# Nanobody side chains at the ApaG interface

The target was the Co2+/Mg2+ efflux protein ApaG from Phycisphaerae.

Target sequence: METEGSHNVVVEATPRFAPEHSDPKQGRWIFIYRIRIENQSEGPVRVLVRHWEIVDADGDKNIIDDEGVVGCQPRLDPGETFEYESFCALPTEWGTMEGHYMAEDRYGQPMQVQIPRMHLHP

Starting nanobody, numbered sequentially rather than by an antibody scheme: QWQLVESGGGLVQAGGSLRLSCTASGFTIRDAIMGWYRQTAGNEREWVAFIGFSGTANYADSVKGRFTISRDNAKNTVYLQMNSLKPEDTAVYYCAAGHVGRDSPSWGQGTPVTVSS

Computed backbone of the complex, before any changes:
Amino acid sequence: METEGSHNVVVEATPRFAPEHSDPKQGRWIFIYRIRIENQSEGPVRVLVRHWEIVDADGDKNIIDDEGVVGCQPRLDPGETFEYESFCALPTEWGTMEGHYMAEDRYGQPMQVQIPRMHLHP
Amino acid sequence: QWQLVESGGGLVQAGGSLRLSCTASGFTIRDAIMGWYRQTAGNEREWVAFIGFSGTANYADSVKGRFTISRDNAKNTVYLQMNSLKPEDTAVYYCAAGHVGRDSPSWGQGTPVTVSS
Repeated sequence: METEGSHNVVVEATPRFAPEHSDPKQGRWIFIYRIRIENQSEGPVRVLVRHWEIVDADGDKNIIDDEGVVGCQPRLDPGETFEYESFCALPTEWGTMEGHYMAEDRYGQPMQVQIPRMHLHP
Repeated sequence: QWQLVESGGGLVQAGGSLRLSCTASGFTIRDAIMGWYRQTAGNEREWVAFIGFSGTANYADSVKGRFTISRDNAKNTVYLQMNSLKPEDTAVYYCAAGHVGRDSPSWGQGTPVTVSS
């Protein structure tokens, strides 16, 4: 479990290797990850966009820019948490994922919330 | 072939309840993030709820406290229990599966829900 945050919004990221979904002989390593976002700030926060940077063992980088989290843009009141699972497919046995959310405060002002680096390995 | 079939929609009075079901064939929902979306005429499809591999559920603000998503992996079925229904919940409700290792979700054909005042 790794933690990170910005502007009193804390992000935890916990990966696991999913052998049941993987096929190493075909170059497919699947990792399932759990994200927990907690708003420890004093006002509501709305998560708008996520940005992931995925680097495999060969150094090849893949960028993901998606609307919200799991296709939604959650609003978190103070003290509220949002927790979800997703997956990452690597062509190599190991790699890293890191990135950030773009969010906005109650006034619509942008804020960047860091996501801790995940080390993906069997 | 992967398929999702929704059921349980219909006409209900405001304040009433409905339970939607979504049964999968061709794959096990154990290998998918499952969700419910809804669409009104002339608008884009909006997220309602989703449930992860371990059963962690998340809800749109507009339905929190009223709707409950659940999964029964043994029956290969996902449910949406809708309580305290309001006229603004009127929509076609779609089941979706986000398959592990695939870029594209599977969608059902939808089940209409009408909430009358």

All structures and binding outcomes here were predicted by computation, and none came from an assay.

## CDR3 and CDR1 near target H21

The first mutant put V100->L in the binder: likely a far poorer binder than the starting design, which remained the running best. In CDR3, V100 had rested against target H21 and F87. With leucine, the nanobody could not be placed reliably on the target. Leucine is longer and lacks valine's branch next to the backbone, so shape may have mattered more than added hydrophobic surface.

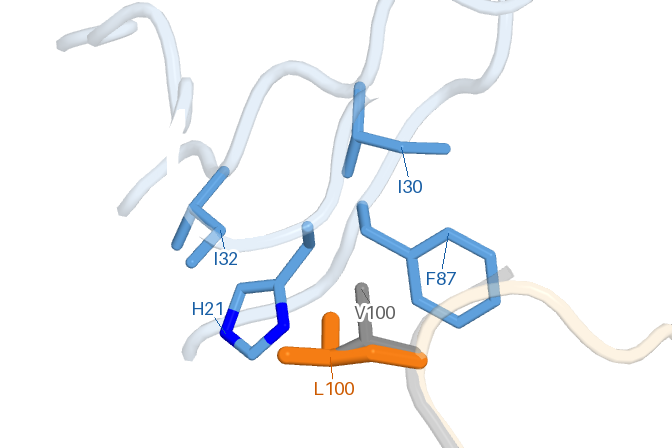
V100->L beside target H21, I30, I32 and F87, with the old side chain in gray, the new one in orange and target residues in blue. The close-ups each come from a single predicted structure, whose polar contacts are dashed; only those that persist from model to model count as bonds in the text.

R30->F appeared highly beneficial to predicted binding, and this mutant became the running best. The CDR1 arginine had made no lasting contact, whereas phenylalanine lay against target loop residues E20 and H21. A flat ring plausibly suited the histidine ring and the aliphatic part of the glutamate. Binder F53 also gained contact with target H21 and F87, while binder D31, F50 and T56 lost their packing against target H21, F82 and E83, respectively.

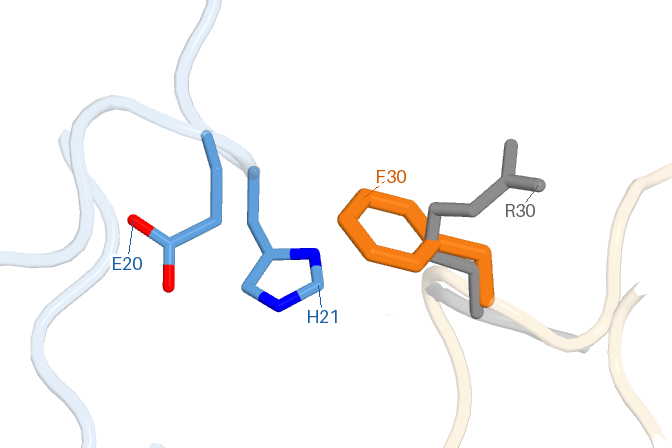
R30->F near target E20 and H21, with the old binder laid onto the new pose.

Introducing F30->L gave a steep decline in predicted binding. Leucine only grazed target H21 and no longer reached E20. Binder I33 and F53 both lost target F87, and F53 also lost H21. Some contacts of the starting design returned, including a salt bridge from binder K64 to target E80, but apparently did not compensate.

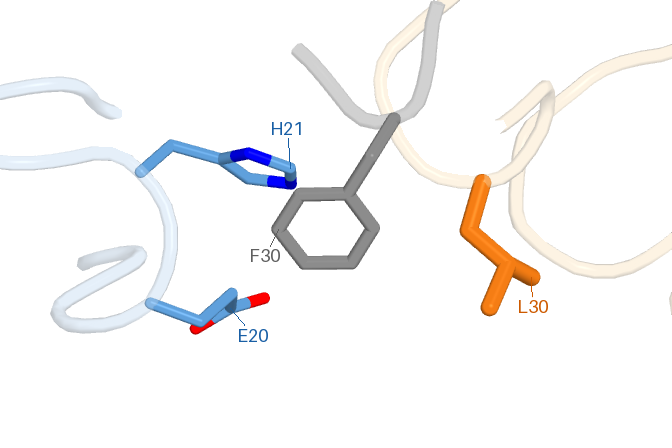
F30->L beside target E20 and H21.

The prediction for F30->I was badly impaired binding, so F30 stayed. Like leucine, isoleucine made only glancing contact with target H21, and binder F53 again lost its hold on that histidine. Together, these aliphatic replacements suggested that position 30 needed the reach or flat face of a ring, beyond simple hydrophobicity.

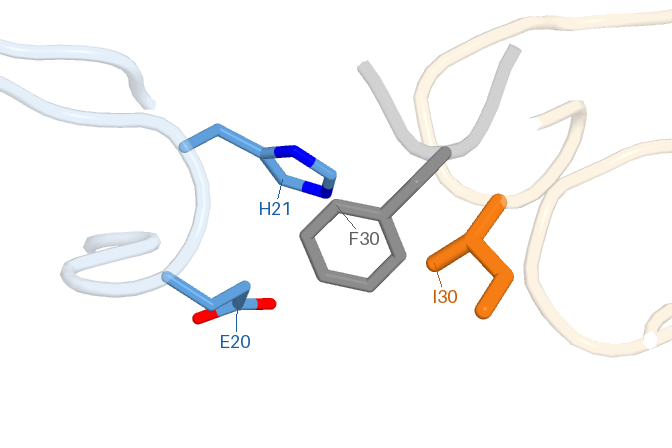
F30->I beside target E20 and H21.

## The CDRs around target H21, V69, V70 and F87

The F50->W mutant probably bound the target much worse than the running best. In CDR2, F50 had sat against target V70 and E85. Tryptophan instead hydrogen-bonded to target H21 and leaned on H21 and F87, with the nanobody docked differently. The larger ring may not have fitted the original arrangement.

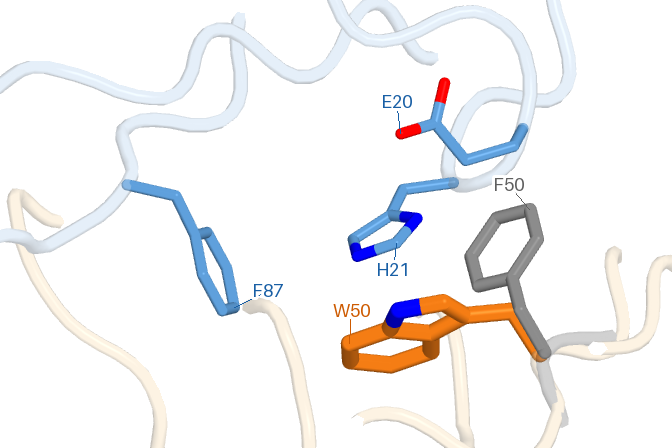
F50->W near target E20, H21 and F87, with the old binder laid onto the new pose.

For D31->L, the computed result was a large loss relative to the running best. The CDR1 aspartate had hydrogen-bonded to target H21, which a leucine side chain cannot do. The mutant had no dependable binding geometry, so the missing bond was a plausible cause, though there were no new contacts to inspect.

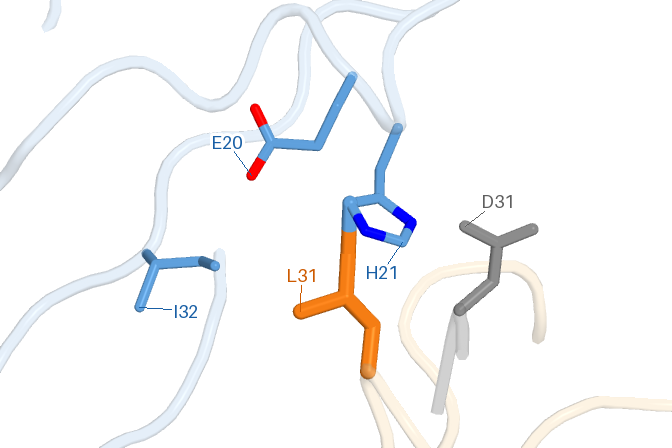
D31->L beside target E20, H21 and I32.

Next came P105->Q in the binder: likely a much poorer binder than the running best. The CDR3 proline had touched target V69, while glutamine found no stable partner. Binder F53 lost target H21, although binder F50 and K64 regained target F82 and E80, respectively. Proline may have supplied both a small nonpolar contact and a useful restraint on the loop.

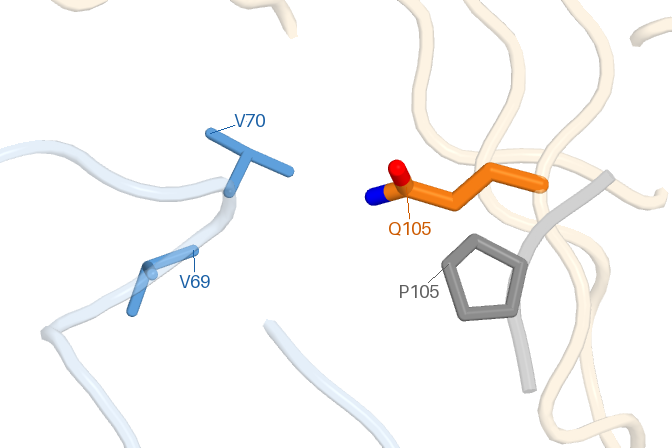
P105->Q beside target V69 and V70.

D31->F appeared severely detrimental to modelled binding. The replacement removed the group that hydrogen-bonded to target H21, and no convincing complex emerged. A ring had helped at neighbouring binder position 30, but position 31 seemed to need a polar interaction with the same histidine.

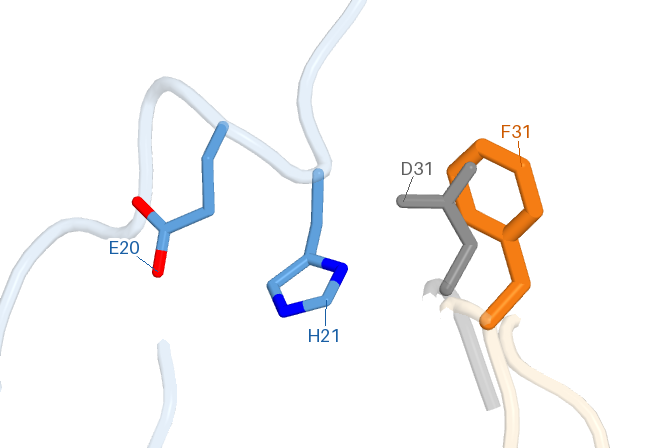
D31->F beside target E20 and H21.

Introducing G98->N brought an improvement in predicted binding, and N98 joined F30 in the running best. Both glycine and asparagine at this CDR3 position only brushed target F87, so direct contact did not explain the gain. Binder I33 picked up target S86, and replacing a flexible glycine may have steadied the surrounding loops.

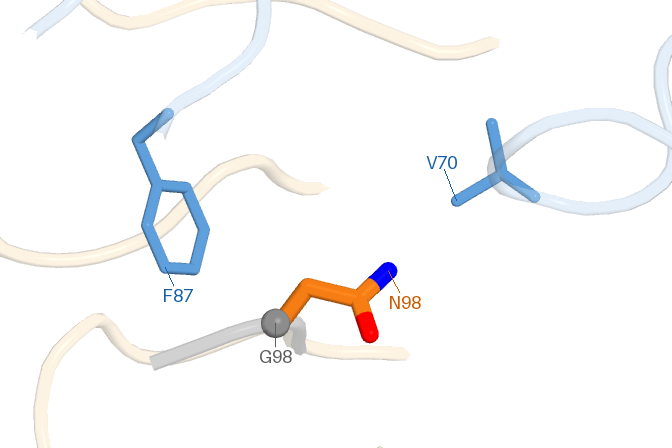
G98->N beside target V70 and F87.

The prediction for N98->M was essentially unaltered binding, and N98 was kept. Methionine skimmed target F87 just as asparagine had. Since a nonpolar side chain did about as well, the asparagine amide was probably not the source of the earlier gain.

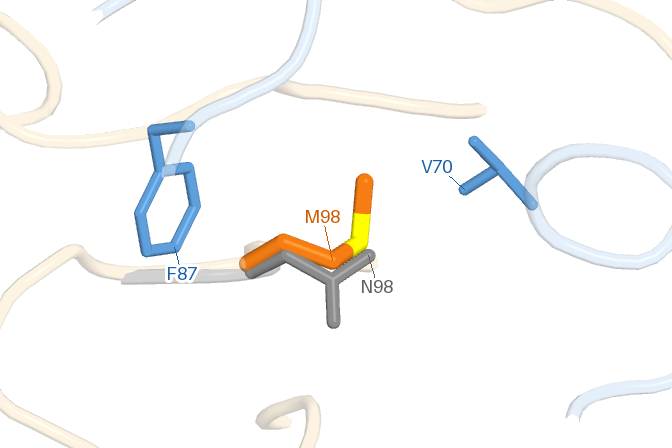
N98->M beside target V70 and F87.

## The target's F82 to F87 strand and the nearby H21 loop

The N58->L mutant probably bound the target far worse. In CDR2, N58 had lain against target F82 and hydrogen-bonded to the backbone of target E83. With leucine, the docking became uncertain. The two side chains are similar in size, which pointed to the amide's bond with the strand as the feature leucine could not replace.

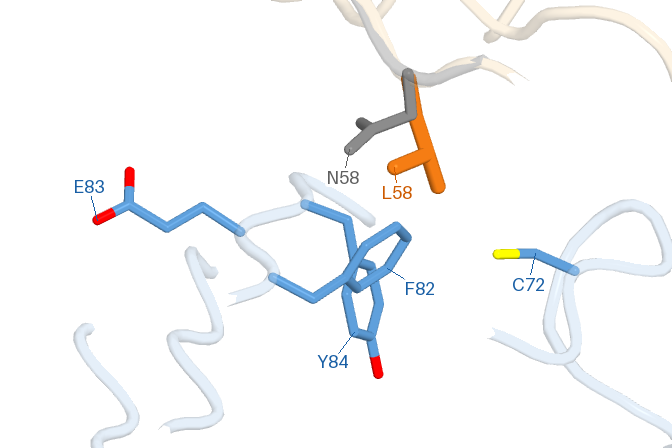
N58->L near target C72, F82, E83 and Y84, with the mutant laid onto the earlier design's pose.

For F53->M, the computed result was parity with the running best, so F53 stayed. This CDR2 phenylalanine had contacted target H21, I32, E85 and F87. Methionine lost the packing against E85 but kept the rest, including a backbone hydrogen bond with that residue, and binder S54 gained a hydrogen bond to target R16. A flexible hydrophobic side chain could apparently stand in for the ring.

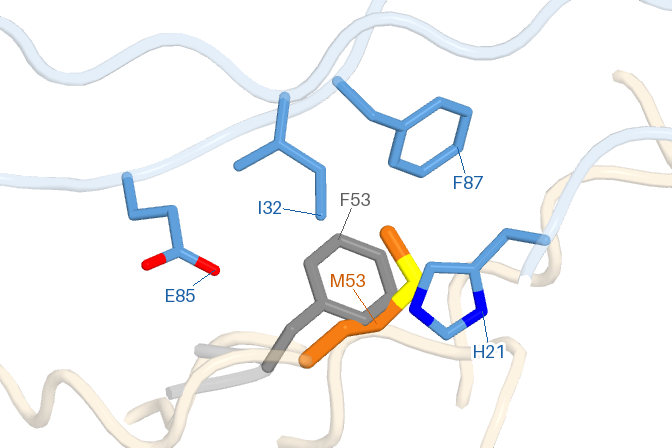
F53->M among target H21, I32, E85 and F87.

With I33->T in CDR1, the mutant was likely a poorer binder than the running best. Isoleucine had covered target S86 and F87, whereas threonine made only faint contact with target E85. Binder F30 came away from target E20 and H21, and binder W47 from target G71, despite new packing by binder D31 and F50. The smaller, more polar residue may have given CDR1 less support against the strand.

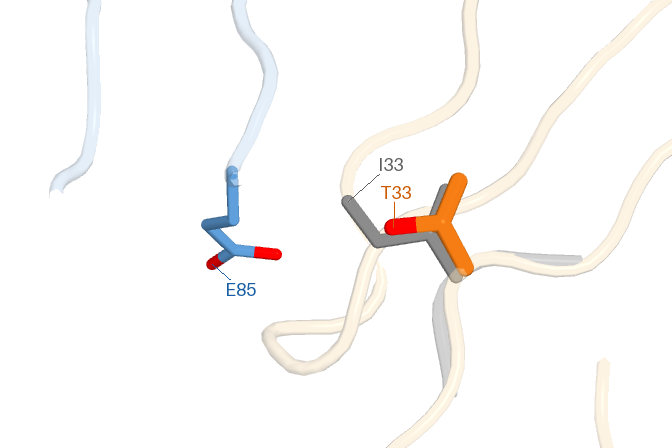
I33->T near target E85, with the old binder laid onto the new pose.

F53->N appeared strongly detrimental to predicted binding. The nanobody took up a different position, in which asparagine made a backbone hydrogen bond with target D23 and rested on target Q26. A short polar side chain was probably a poor match for the nonpolar surface of target I32 and F87 that phenylalanine had covered.

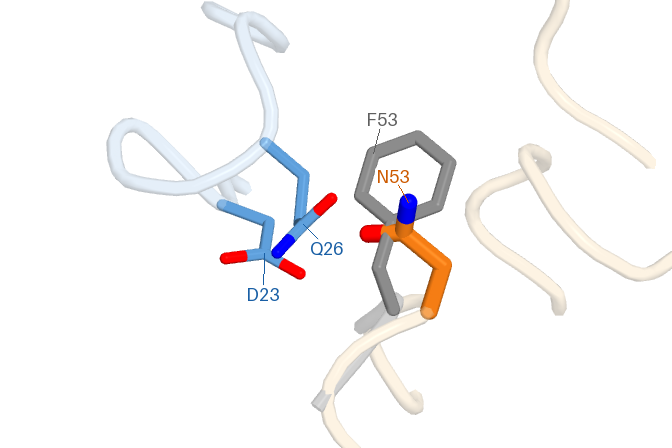
F53->N near target D23 and Q26, with the old binder laid onto the new pose.

Introducing D31->E produced a sharp decline in expected binding. Glutamate kept the charge but lost the hydrogen bond to target H21, hardly meeting that residue at all. Binder W47 lost target G71, and added contacts from binder F50 and K64 did not make up the difference. Alongside the leucine and phenylalanine mutants, this suggested that aspartate's length mattered as well as its polarity.

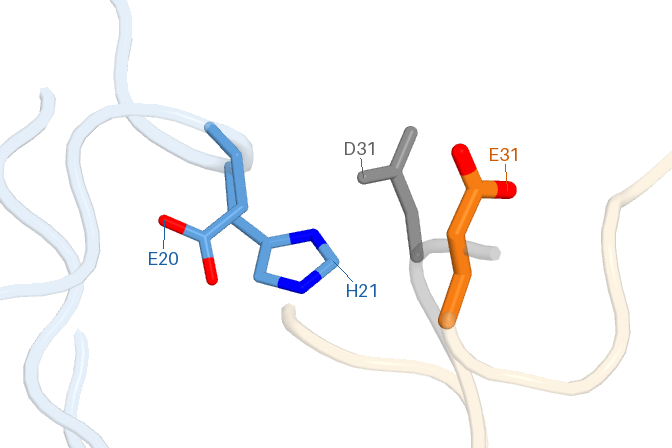
D31->E beside target E20 and H21.

The prediction for N98->L was roughly unchanged binding, and N98 again stayed. Leucine had the same marginal contact with target F87. With asparagine, methionine and leucine all comparable, the benefit at this position may have come simply from no longer having glycine.

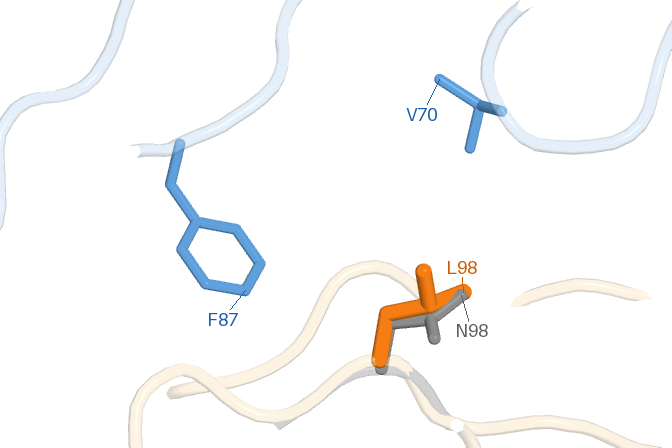
N98->L beside target V70 and F87.

The F53->H mutant probably bound the target much worse. No trustworthy arrangement replaced the one in which phenylalanine had spanned target H21, I32, E85 and F87. Histidine kept a ring but was more polar. Since methionine had been tolerated and asparagine had not, nonpolar bulk seemed to count for more here than aromaticity.

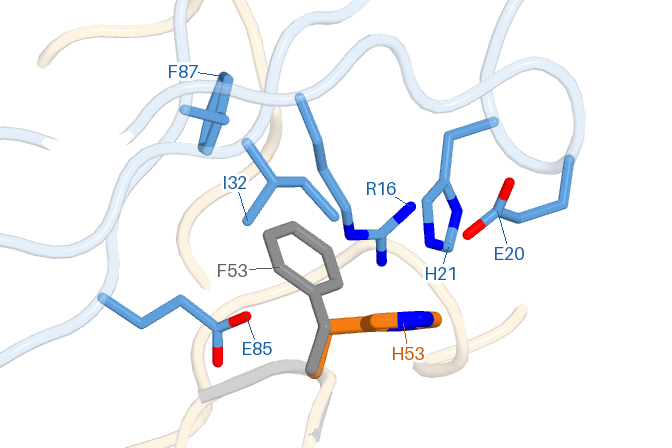
F53->H near target H21, I32, E85 and F87, with the mutant laid onto the earlier design's pose.

For T56->L, the computed result was a gain over the running best, and L56 was carried forward with F30 and N98. The CDR2 threonine had hydrogen-bonded to target R34. Leucine gave up that bond and settled against target E83 and Y84. Covering this part of the strand was plausibly worth more than a polar contact that water could also supply.

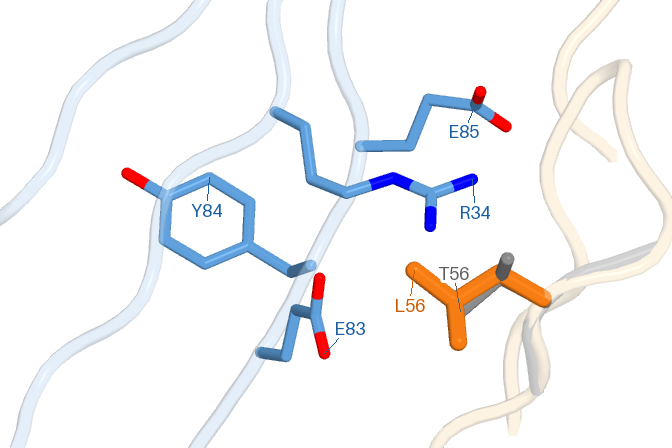
T56->L beside target R34, E83, Y84 and E85.

## Position 104 in CDR3

S104->G in the binder was likely on par with the running best, so serine was retained. Neither residue made a persistent contact with the target, and any extra flexibility from glycine seemed to matter little at this point in the loop.

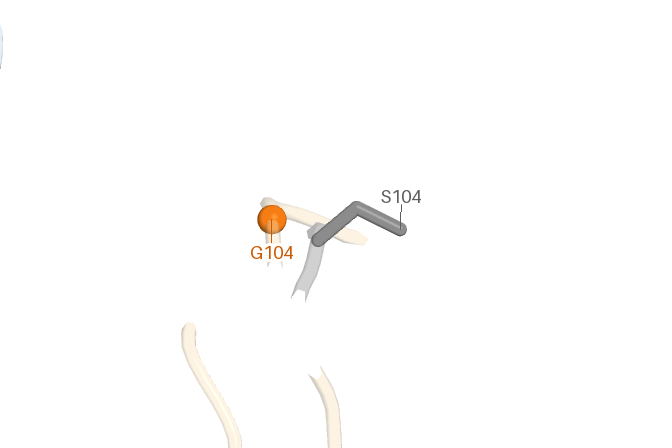
S104->G, with no target residue close enough to be drawn.

## The interface as a whole

The best design overall carried R30->F/T56->L/G98->N. It was predicted to bind far better than the starting nanobody, and its interface was modelled with confidence.

Final sequence: QWQLVESGGGLVQAGGSLRLSCTASGFTIFDAIMGWYRQTAGNEREWVAFIGFSGLANYADSVKGRFTISRDNAKNTVYLQMNSLKPEDTAVYYCAANHVGRDSPSWGQGTPVTVSS

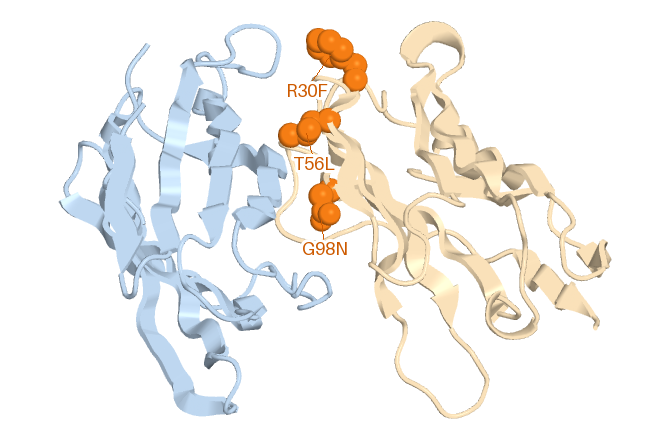
The final complex, with the target in pale blue, the binder in pale orange and the side chains of R30->F/T56->L/G98->N as orange spheres.

At the target's E20 and H21 loop, the predictions favoured phenylalanine at binder position 30 next to a hydrogen-bonding aspartate at 31. Around target F87, they favoured nonpolar binder side chains of suitable shape: isoleucine at 33, phenylalanine or methionine at 53, and valine at 100, which also met target I30 in the final design.

Along target F82 to E85, they favoured leucine at binder position 56 for packing and asparagine at 58 for its bond to the target backbone. Binder F50 ended up against target Y84. Binder S54 hydrogen-bonded to target R34 and E85, and framework W47 touched target C72, but neither was varied. In CDR3, position 98 accepted asparagine, methionine or leucine in place of glycine, and proline was preferred to glutamine at 105, even though it was not among the final contacts.

The binder replacements that the predictions argued against were leucine or isoleucine at 30, hydrophobic residues or the longer glutamate at 31, polar residues at 33 and 53, leucine at 58, and the extra bulk of tryptophan at 50 or leucine at 100. Added hydrophobic surface was favoured where it found target surface to cover and left the hydrogen bonds to target H21 and the strand backbone intact.